Nanobody recognition of an S-Ena type endospore appendage

The target was an S-Ena type endospore appendage from Bacillaceae, with this sequence: MSKKKHKKHKKHKKHKSDVSTINKNCGNICGNLQLDNQVPKLDIWEIYHEKDATVFVSVYNSPTSTDSIKVQAFRKDGSSLFFNVPPGNTSSGTVDYAELIRVSRVNQGTIEGRFCLDINFQTNKD

The starting nanobody, numbered sequentially rather than by an antibody convention, was: QVQLVESGGGLVQPGRSLRLSCAASGYLSDYFRLAWYRQAPGKQRELVASIYSNGSTYYADSVKGRFTISRDNGKNTVYLQMNSLKPEDTAVYYCNVRPPNYWGQGTQVTVSS

Here is the predicted structure of the unmutated complex.
């Protein structure tokens, strides 16, 4: 059970732009994906507040899967974007103002995979 | 597509309360974020309050402590309790859900002596 490594650097006294723009972060989140008829989609990250976040999302689809993974990101303005990850591949994207990351099957197949997210909240607004 | 219908608006004196309701034709539990916005004449639509699927809430500074957003999944309805109303709260209030974005037609709230 390893501890998180949140080494917060607090220093910032004279170089204001550094403090204002530094990530406050959340660090990396990784997990497994198993999608099938019982679980055809999964919301792998939700922001749950009105802060702004940039999310780097990476999704791996095992070669044993019989379907592609659709990765869909929803943004704060209500727009969305997506990309597909075929079996045996990894694809990644960066999403500004992300609120919700969803993975789903493209068709009716079975998915084995993994995801990793790197989440960076925007600087504090003064 | 879900249809959202707001109700509960009206004309009230400053200091009074109103409760807005937003009824949905689909399941509100399917949406990550439910919100109330308002738009006063000549101004841009602004976020008033939001509630997320995990129960977390947000309030604009101008209404914090006076307004409360809540949801009742059994009645498929989201509410905005508005206490201590001020003339500055006069606006058309809109119910919103996302994703995707869906909006109601709005209900007028007028706070005037």
């Amino acid at each position: 059970m390893s501890k998180k490594k949140h080494k917060k650097h607090k220093k910032h006294k004279k170089h204001k732009s550094d403090v204002s723009t530094i990530n406050k972060n959340c660090g990396n989140i990784c997990g497994n994906l198993q999608l099938d008829n019982q679980v055809p989609k999964l919301d792998i990250w939700e922001i749950y507040h009105e802060k702004d976040a940039t999310v780097f999302v990476s999704v791996y689809n095992s070669p044993t899967s019989t379907d592609s993974i659709k990765v869909q990101a929803f943004r704060k303005d209500g727009s969305s974007l997506f990309f597909n990850v075929p079996p045996g591949n990894t694809s990644s994207g960066t999403v500004d103002y992300a609120e919700l990351i969803r993975v789903s099957r493209v068709n009716q197949g079975t998915i084995e995979g993994r995801f990793c997210l790197d989440i960076n909240f925007q600087t504090n607004k003064d | 597509q879900v249809q959202l219908v707001e109700s509960g608006g009206g004309l009230v004196q400053p200091g009074r309360s109103l409760r807005l309701s937003c009824a949905a034709s689909g399941y509100l539990s399917d949406y990550f974020r439910l919100a109330w916005y308002r738009q006063a004449p000549g101004k841009q639509r602004e976020l008033v309050a939001s509630i997320y699927s995990n129960g977390s809430t947000y309030y604009a500074d101008s209404v914090k402590g006076r307004f409360t957003i809540s949801r009742d999944n059994g009645k498929n309805t989201v509410y905005l309790q508005m206490n201590s109303l001020k003339p500055e709260d006069t606006a058309v209030y809109y119910c919103n859900v996302r994703p995707p974005n869906y909006w109601g037609q709005g209900t007028q709230v007028t706070v005037s002596s």

All structures and binding outcomes described here were computed, and none was measured in an experiment.

The first design mutated N to W at position 54, which, according to the model, likely diminished binding greatly. This CDR2 asparagine had rested against target Y48, and with tryptophan no reliable complex was obtained. The large indole may have been difficult to accommodate there.

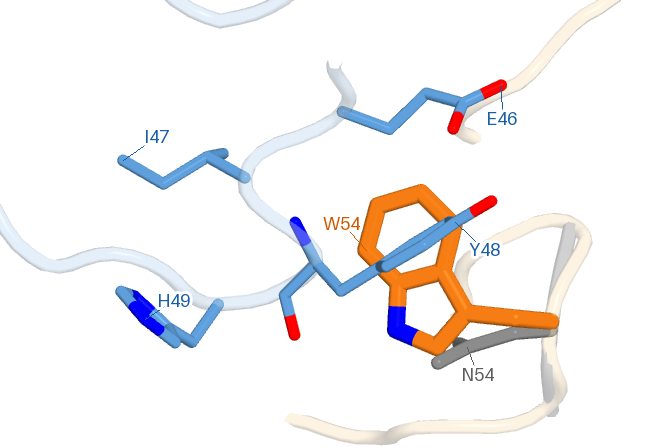
N to W at position 54, overlaid on the parent pose near target E46, I47, Y48 and H49, with the old side chain gray, the new one orange and target residues blue. Only one of the repeated predictions is pictured each time, with dashes for its possible hydrogen bonds; only those that persist from model to model count as bonds in the text.

A binder with R to Y at position 98 and P to M at position 99 was predicted to be much weaker than the parent sequence. In CDR3, R98 had formed a salt bridge with target E99 and a hydrogen bond to the backbone of target K76, while P99 lay against target F74 and L100. The variant could not be placed with confidence, and either the lost charge or the lost proline might have been responsible.

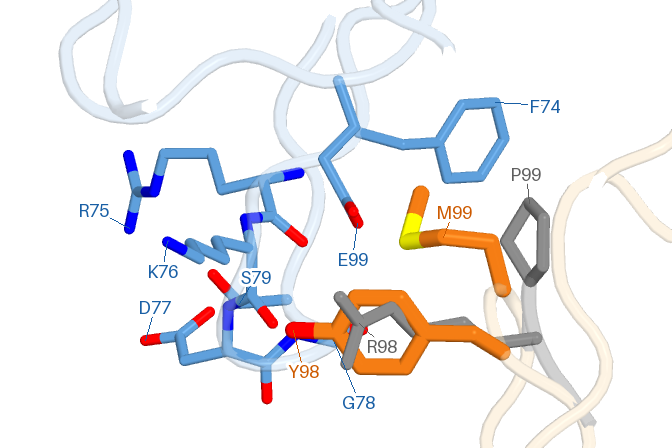
R to Y at position 98 and P to M at position 99, overlaid on the parent pose near target F74, K76 and E99.

Y to W at position 58 was evaluated next, and the predicted effect was neutral. Both rings packed against target E50, so the larger one apparently added nothing useful. The tyrosine was kept.

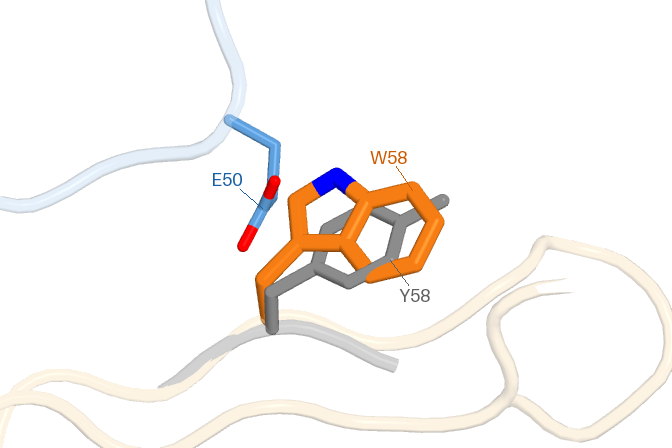
Y to W at position 58, beside target E50.

Relative to the parent sequence, N to F at position 54 with R to H at position 98 seemed in the model to strongly disfavor complex formation. No dependable pose emerged. The pair put another bulky ring beside target Y48 and replaced the arginine that reached target E99 with a shorter, mostly uncharged residue, and the two effects could not be separated.

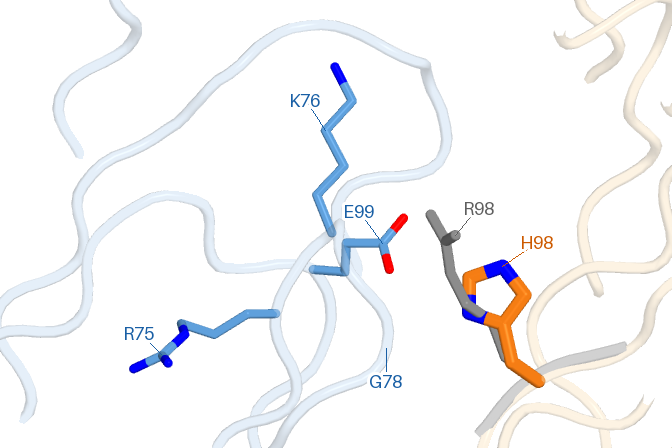
R to H at position 98, overlaid on the parent pose near target R75, K76, G78 and E99.

By the model's account, N to S at position 101 likely had no effect on binding. The CDR3 asparagine had hydrogen bonded to the backbone of target D77, whereas serine only grazed target G78. That bond therefore appeared to contribute little, and the parent sequence stayed unchanged.

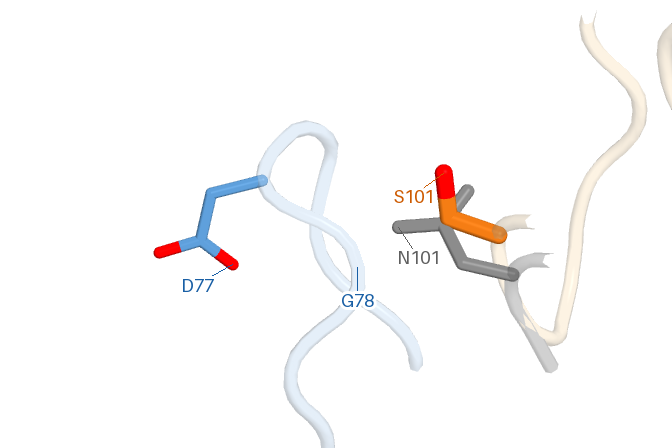
N to S at position 101, beside target D77 and G78.

A design with F to Q at position 32 and S to R at position 53 was a stronger predicted binder than the parent sequence. In CDR1, F32 had packed against target E46, I47, Y48 and E99; glutamine kept the E46 contact and hydrogen bonded to the I47 backbone. In CDR2, S53 had only brushed target Y48, but arginine formed salt bridges with target D43 and E46, despite lying near the positive target R102. Binder Y52 also gained a hydrogen bond to the target E50 backbone. Pairing with two carboxylates was a plausible source of the gain, although neither mutation was tested alone. Both entered the parent sequence.

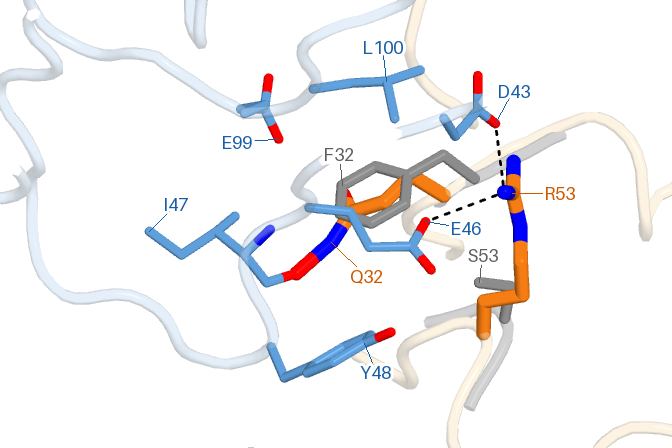
F to Q at position 32 and S to R at position 53, near target D43, E46, I47 and Y48.

R to K at position 53 with R to E at position 98 was assessed, and the prediction was strongly unfavorable. The model found no trustworthy pose. Lysine preserved the charge facing target D43 and E46, though without arginine's broad hydrogen-bonding group, while glutamate put a negative charge where the binder had paired with target E99. Repulsion there was one possible cause.

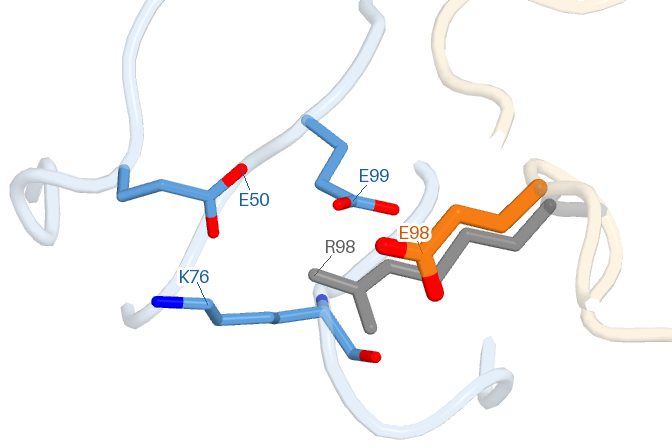
R to E at position 98, near target E50, K76 and E99.

Compared with the parent sequence, R to L at position 53 with N to H at position 54 was computed to disfavor the complex heavily. Again the pose was uncertain. Leucine could not form the salt bridges to target D43 and E46, and histidine introduced a ring beside target Y48, so either could have done the damage.

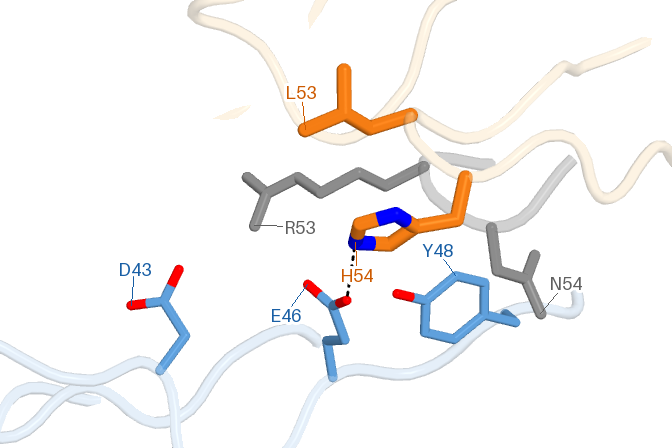
R to L at position 53 and N to H at position 54, near target D43, E46 and Y48.

The model indicated that S to Y at position 56 likely diminished binding. The CDR2 serine had scarcely reached target Y48, and tyrosine packed against both Y48 and H49. However, binder Y52 lost its hydrogen bond to the target E50 backbone, suggesting that the added packing disturbed a neighbor.

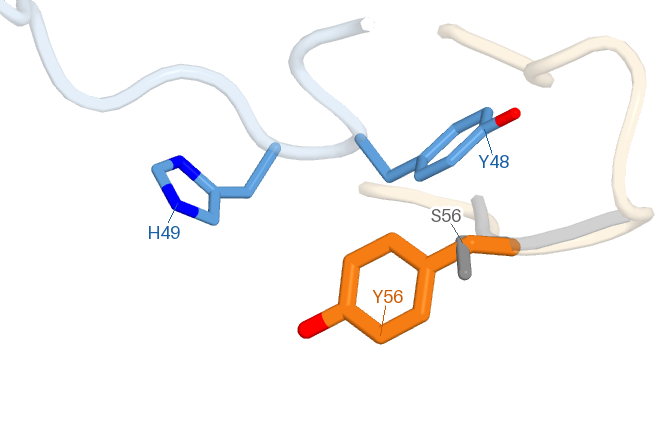
S to Y at position 56, beside target Y48 and H49.

A binder with S to D at position 50 and Y to G at position 52 was expected to be far weaker than the parent sequence. Both original CDR2 residues had hydrogen bonded to target E50, and Y52 had also packed against target Y48 and H49 and bonded to the loop's backbone. No credible complex remained, perhaps because the pair removed that ring and set an acid next to an acid.

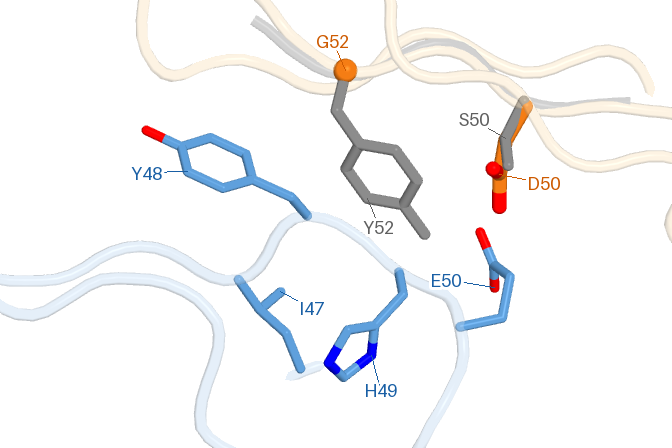
S to D at position 50 and Y to G at position 52, overlaid on the parent pose near target I47, Y48, H49 and E50.

N to M at position 101 was evaluated, and the predicted effect was favorable. In the current parent, asparagine made only glancing contact with target D77 and G78, whereas methionine packed against both. Since serine had earlier changed little, the longer, flexible side chain probably helped by covering more of this loop. M101 was carried forward.

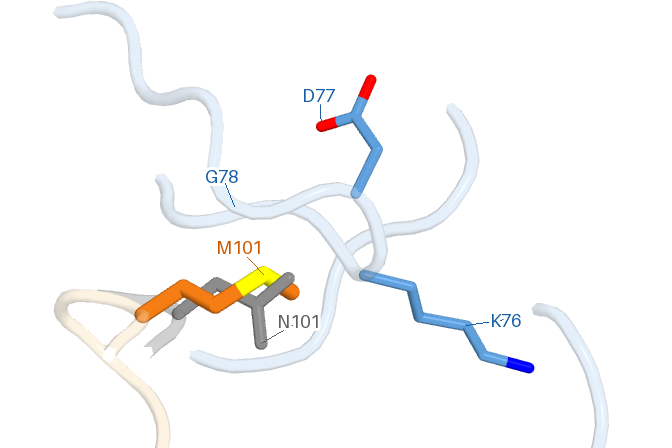
N to M at position 101, beside target K76, D77 and G78.

Against this parent sequence, S to D at position 50 with Y to F at position 58 appeared in the model to disfavor complex formation sharply. Aspartate replaced a hydrogen bond to target E50 with a nearby like charge. Phenylalanine did not hold the tyrosine's contact with that glutamate, and binder Y52 lost its hydrogen bond to it as well. Together the mutations seemed to unravel the binder's grip on target E50.

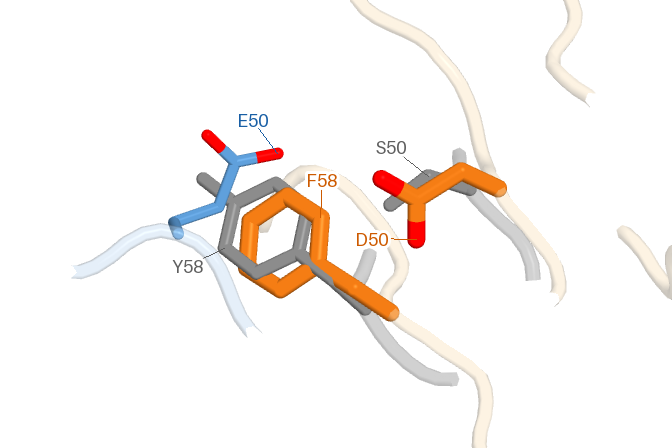
S to D at position 50 and Y to F at position 58, beside target E50.

According to the model, R to K at position 33 with R to D at position 98 likely reduced binding. The CDR1 lysine kept the arginine's salt bridge to target E50 and added one to target E99, and binder Y52 gained packing against target E50. Aspartate, however, gave up the contacts with target K76 and faced target E99 with a like charge, while binder M101 slipped off target D77. These CDR3 losses may have outweighed the gains.

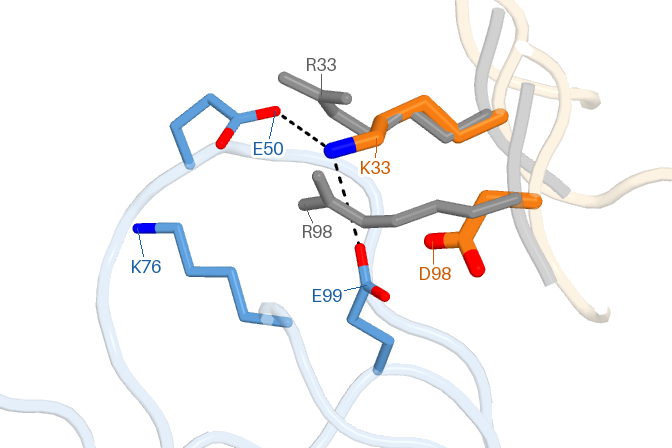
R to K at position 33 and R to D at position 98, near target E50, K76 and E99.

A binder with Y to I at position 52 was predicted to be weaker than the parent sequence. Tyrosine had packed along target I47, Y48 and H49 and hydrogen bonded to E50 and the H49 backbone; isoleucine touched only Y48. Binder R33 gained a salt bridge to target E99, but binder R98 stopped packing against target K76. The site apparently needed the tyrosine's reach and hydroxyl, beyond simple hydrophobicity.

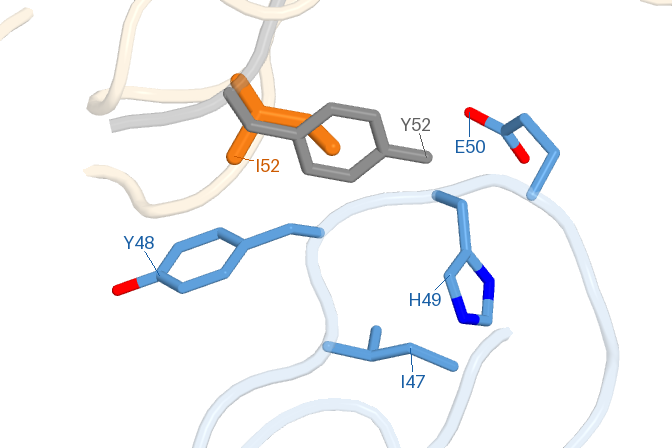
Y to I at position 52, beside target I47, Y48, H49 and E50.

R to P at position 53 with R to E at position 98 was examined, and the computed effect was highly unfavorable. The binder had no well-defined placement. Both salt-bridging arginines were gone, proline may have strained CDR2, and glutamate again brought an acid toward target E99.

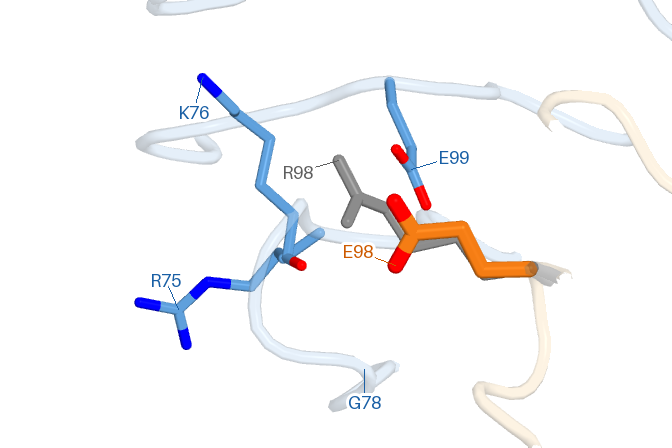
R to E at position 98, overlaid on the parent pose near target R75, K76, G78 and E99.

Relative to the parent sequence, Q to L at position 32 with R to N at position 98 was predicted to favor complex formation. Leucine gave up the hydrogen bond to the target I47 backbone but packed against target E46, Y48, E99 and L100. Asparagine exchanged the arginine's salt bridge and K76 contacts for hydrogen bonds to target E99 and the R75 backbone. Binder Y52 gained packing against target E50, and binder R53 no longer lay close to target R102. The credit could not be divided, but a positive charge at position 98 was evidently dispensable in this setting. Both mutations were retained.

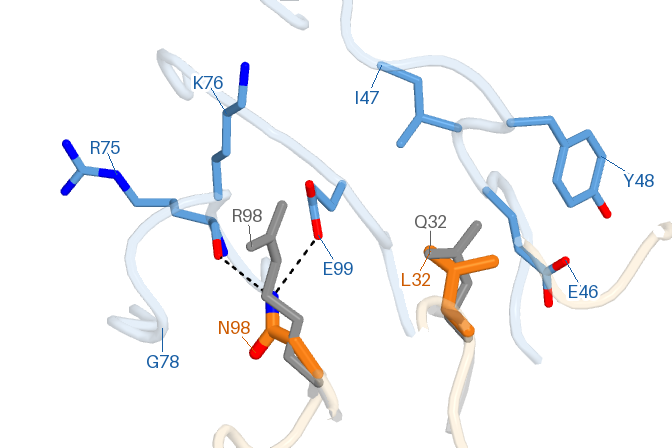
Q to L at position 32 and R to N at position 98, near target E46, Y48, R75 and E99.

The model suggested that S to I at position 50 with P to N at position 99 greatly diminished binding. Isoleucine touched target E50 but could not hydrogen bond to it. Asparagine kept the proline's contact with target F74 and bonded to target E99, but left target L100. Binder L32 also lost target L100, binder Y52 lost its packing on target E50, and the backbone bond of binder N98 moved from target R75 to K76. The interface seemed to have loosened at both sites.

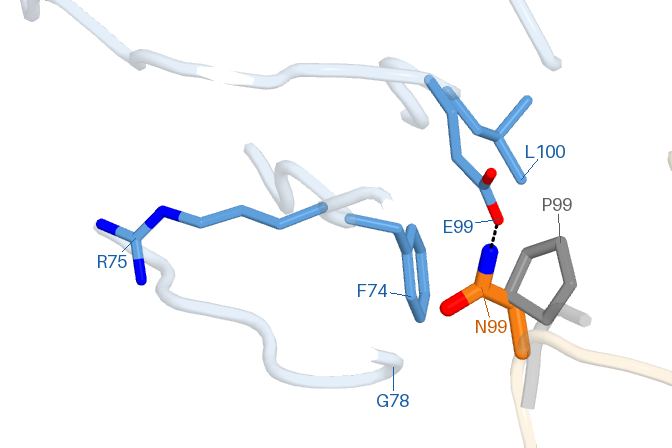
P to N at position 99, near target F74, R75, G78, E99 and L100.

A binder with R to L at position 33 was a much weaker predicted binder than the parent sequence. The salt bridge to target E50 disappeared, and leucine only skimmed target E99. Binder L47 lost its packing against target E50, and binder S50 and Y52 lost their hydrogen bonds to it. This single mutation implied that the positive charge organized the whole cluster.

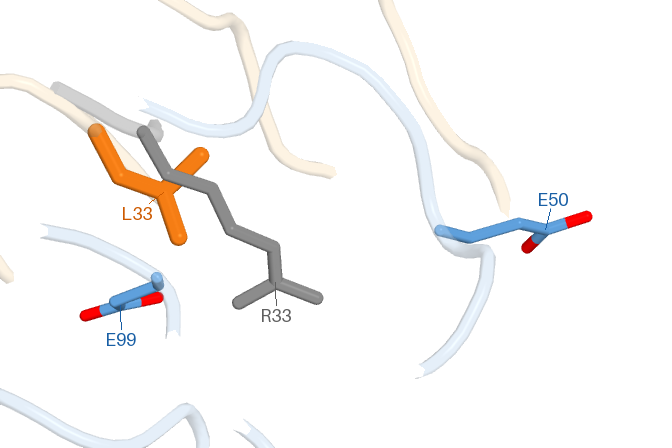
R to L at position 33, near target E50 and E99.

The best design overall carried L32, R53, N98 and M101. It had a confidently modelled interface and was predicted to bind far better than the starting nanobody. Its sequence was: QVQLVESGGGLVQPGRSLRLSCAASGYLSDYLRLAWYRQAPGKQRELVASIYRNGSTYYADSVKGRFTISRDNGKNTVYLQMNSLKPEDTAVYYCNVNPPMYWGQGTQVTVSS

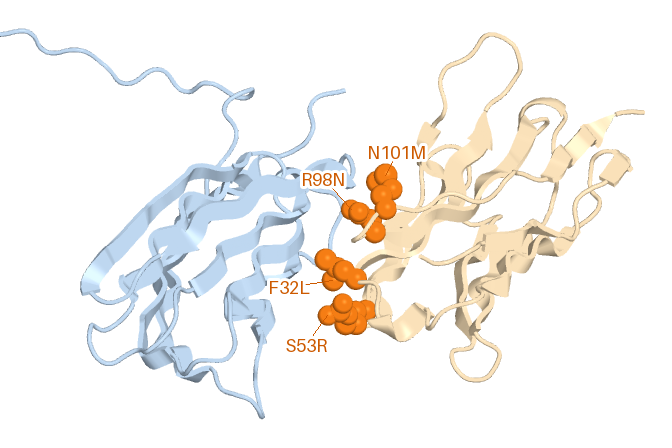
The final complex, with the target pale blue, the binder pale orange and the side chains that differ from the start as orange spheres.

The predictions favored a binder built around target E50, with a positive side chain at position 33, a small hydrogen-bonding serine at 50 and a tyrosine at 52 lying along target I47 to E50. Framework L47 and an aromatic residue at 58, either tyrosine or tryptophan, completed that site. On either side, the preferred combination had arginine at 53 for target D43 and E46, leucine at 32 for the surface from target Y48 to L100, and a hydrogen-bond donor at 98 for target E99 and the nearby backbone. Proline at 99 covered target F74 and L100, and methionine at 101 covered target D77 and G78.

The predictions argued against leucine at binder position 33, isoleucine at 52 and added aromatic bulk at 54 or 56. Acids at 50 or 98, which faced target glutamates, and replacements of R53 or P99 also appeared only in poorer designs, although always alongside a second mutation.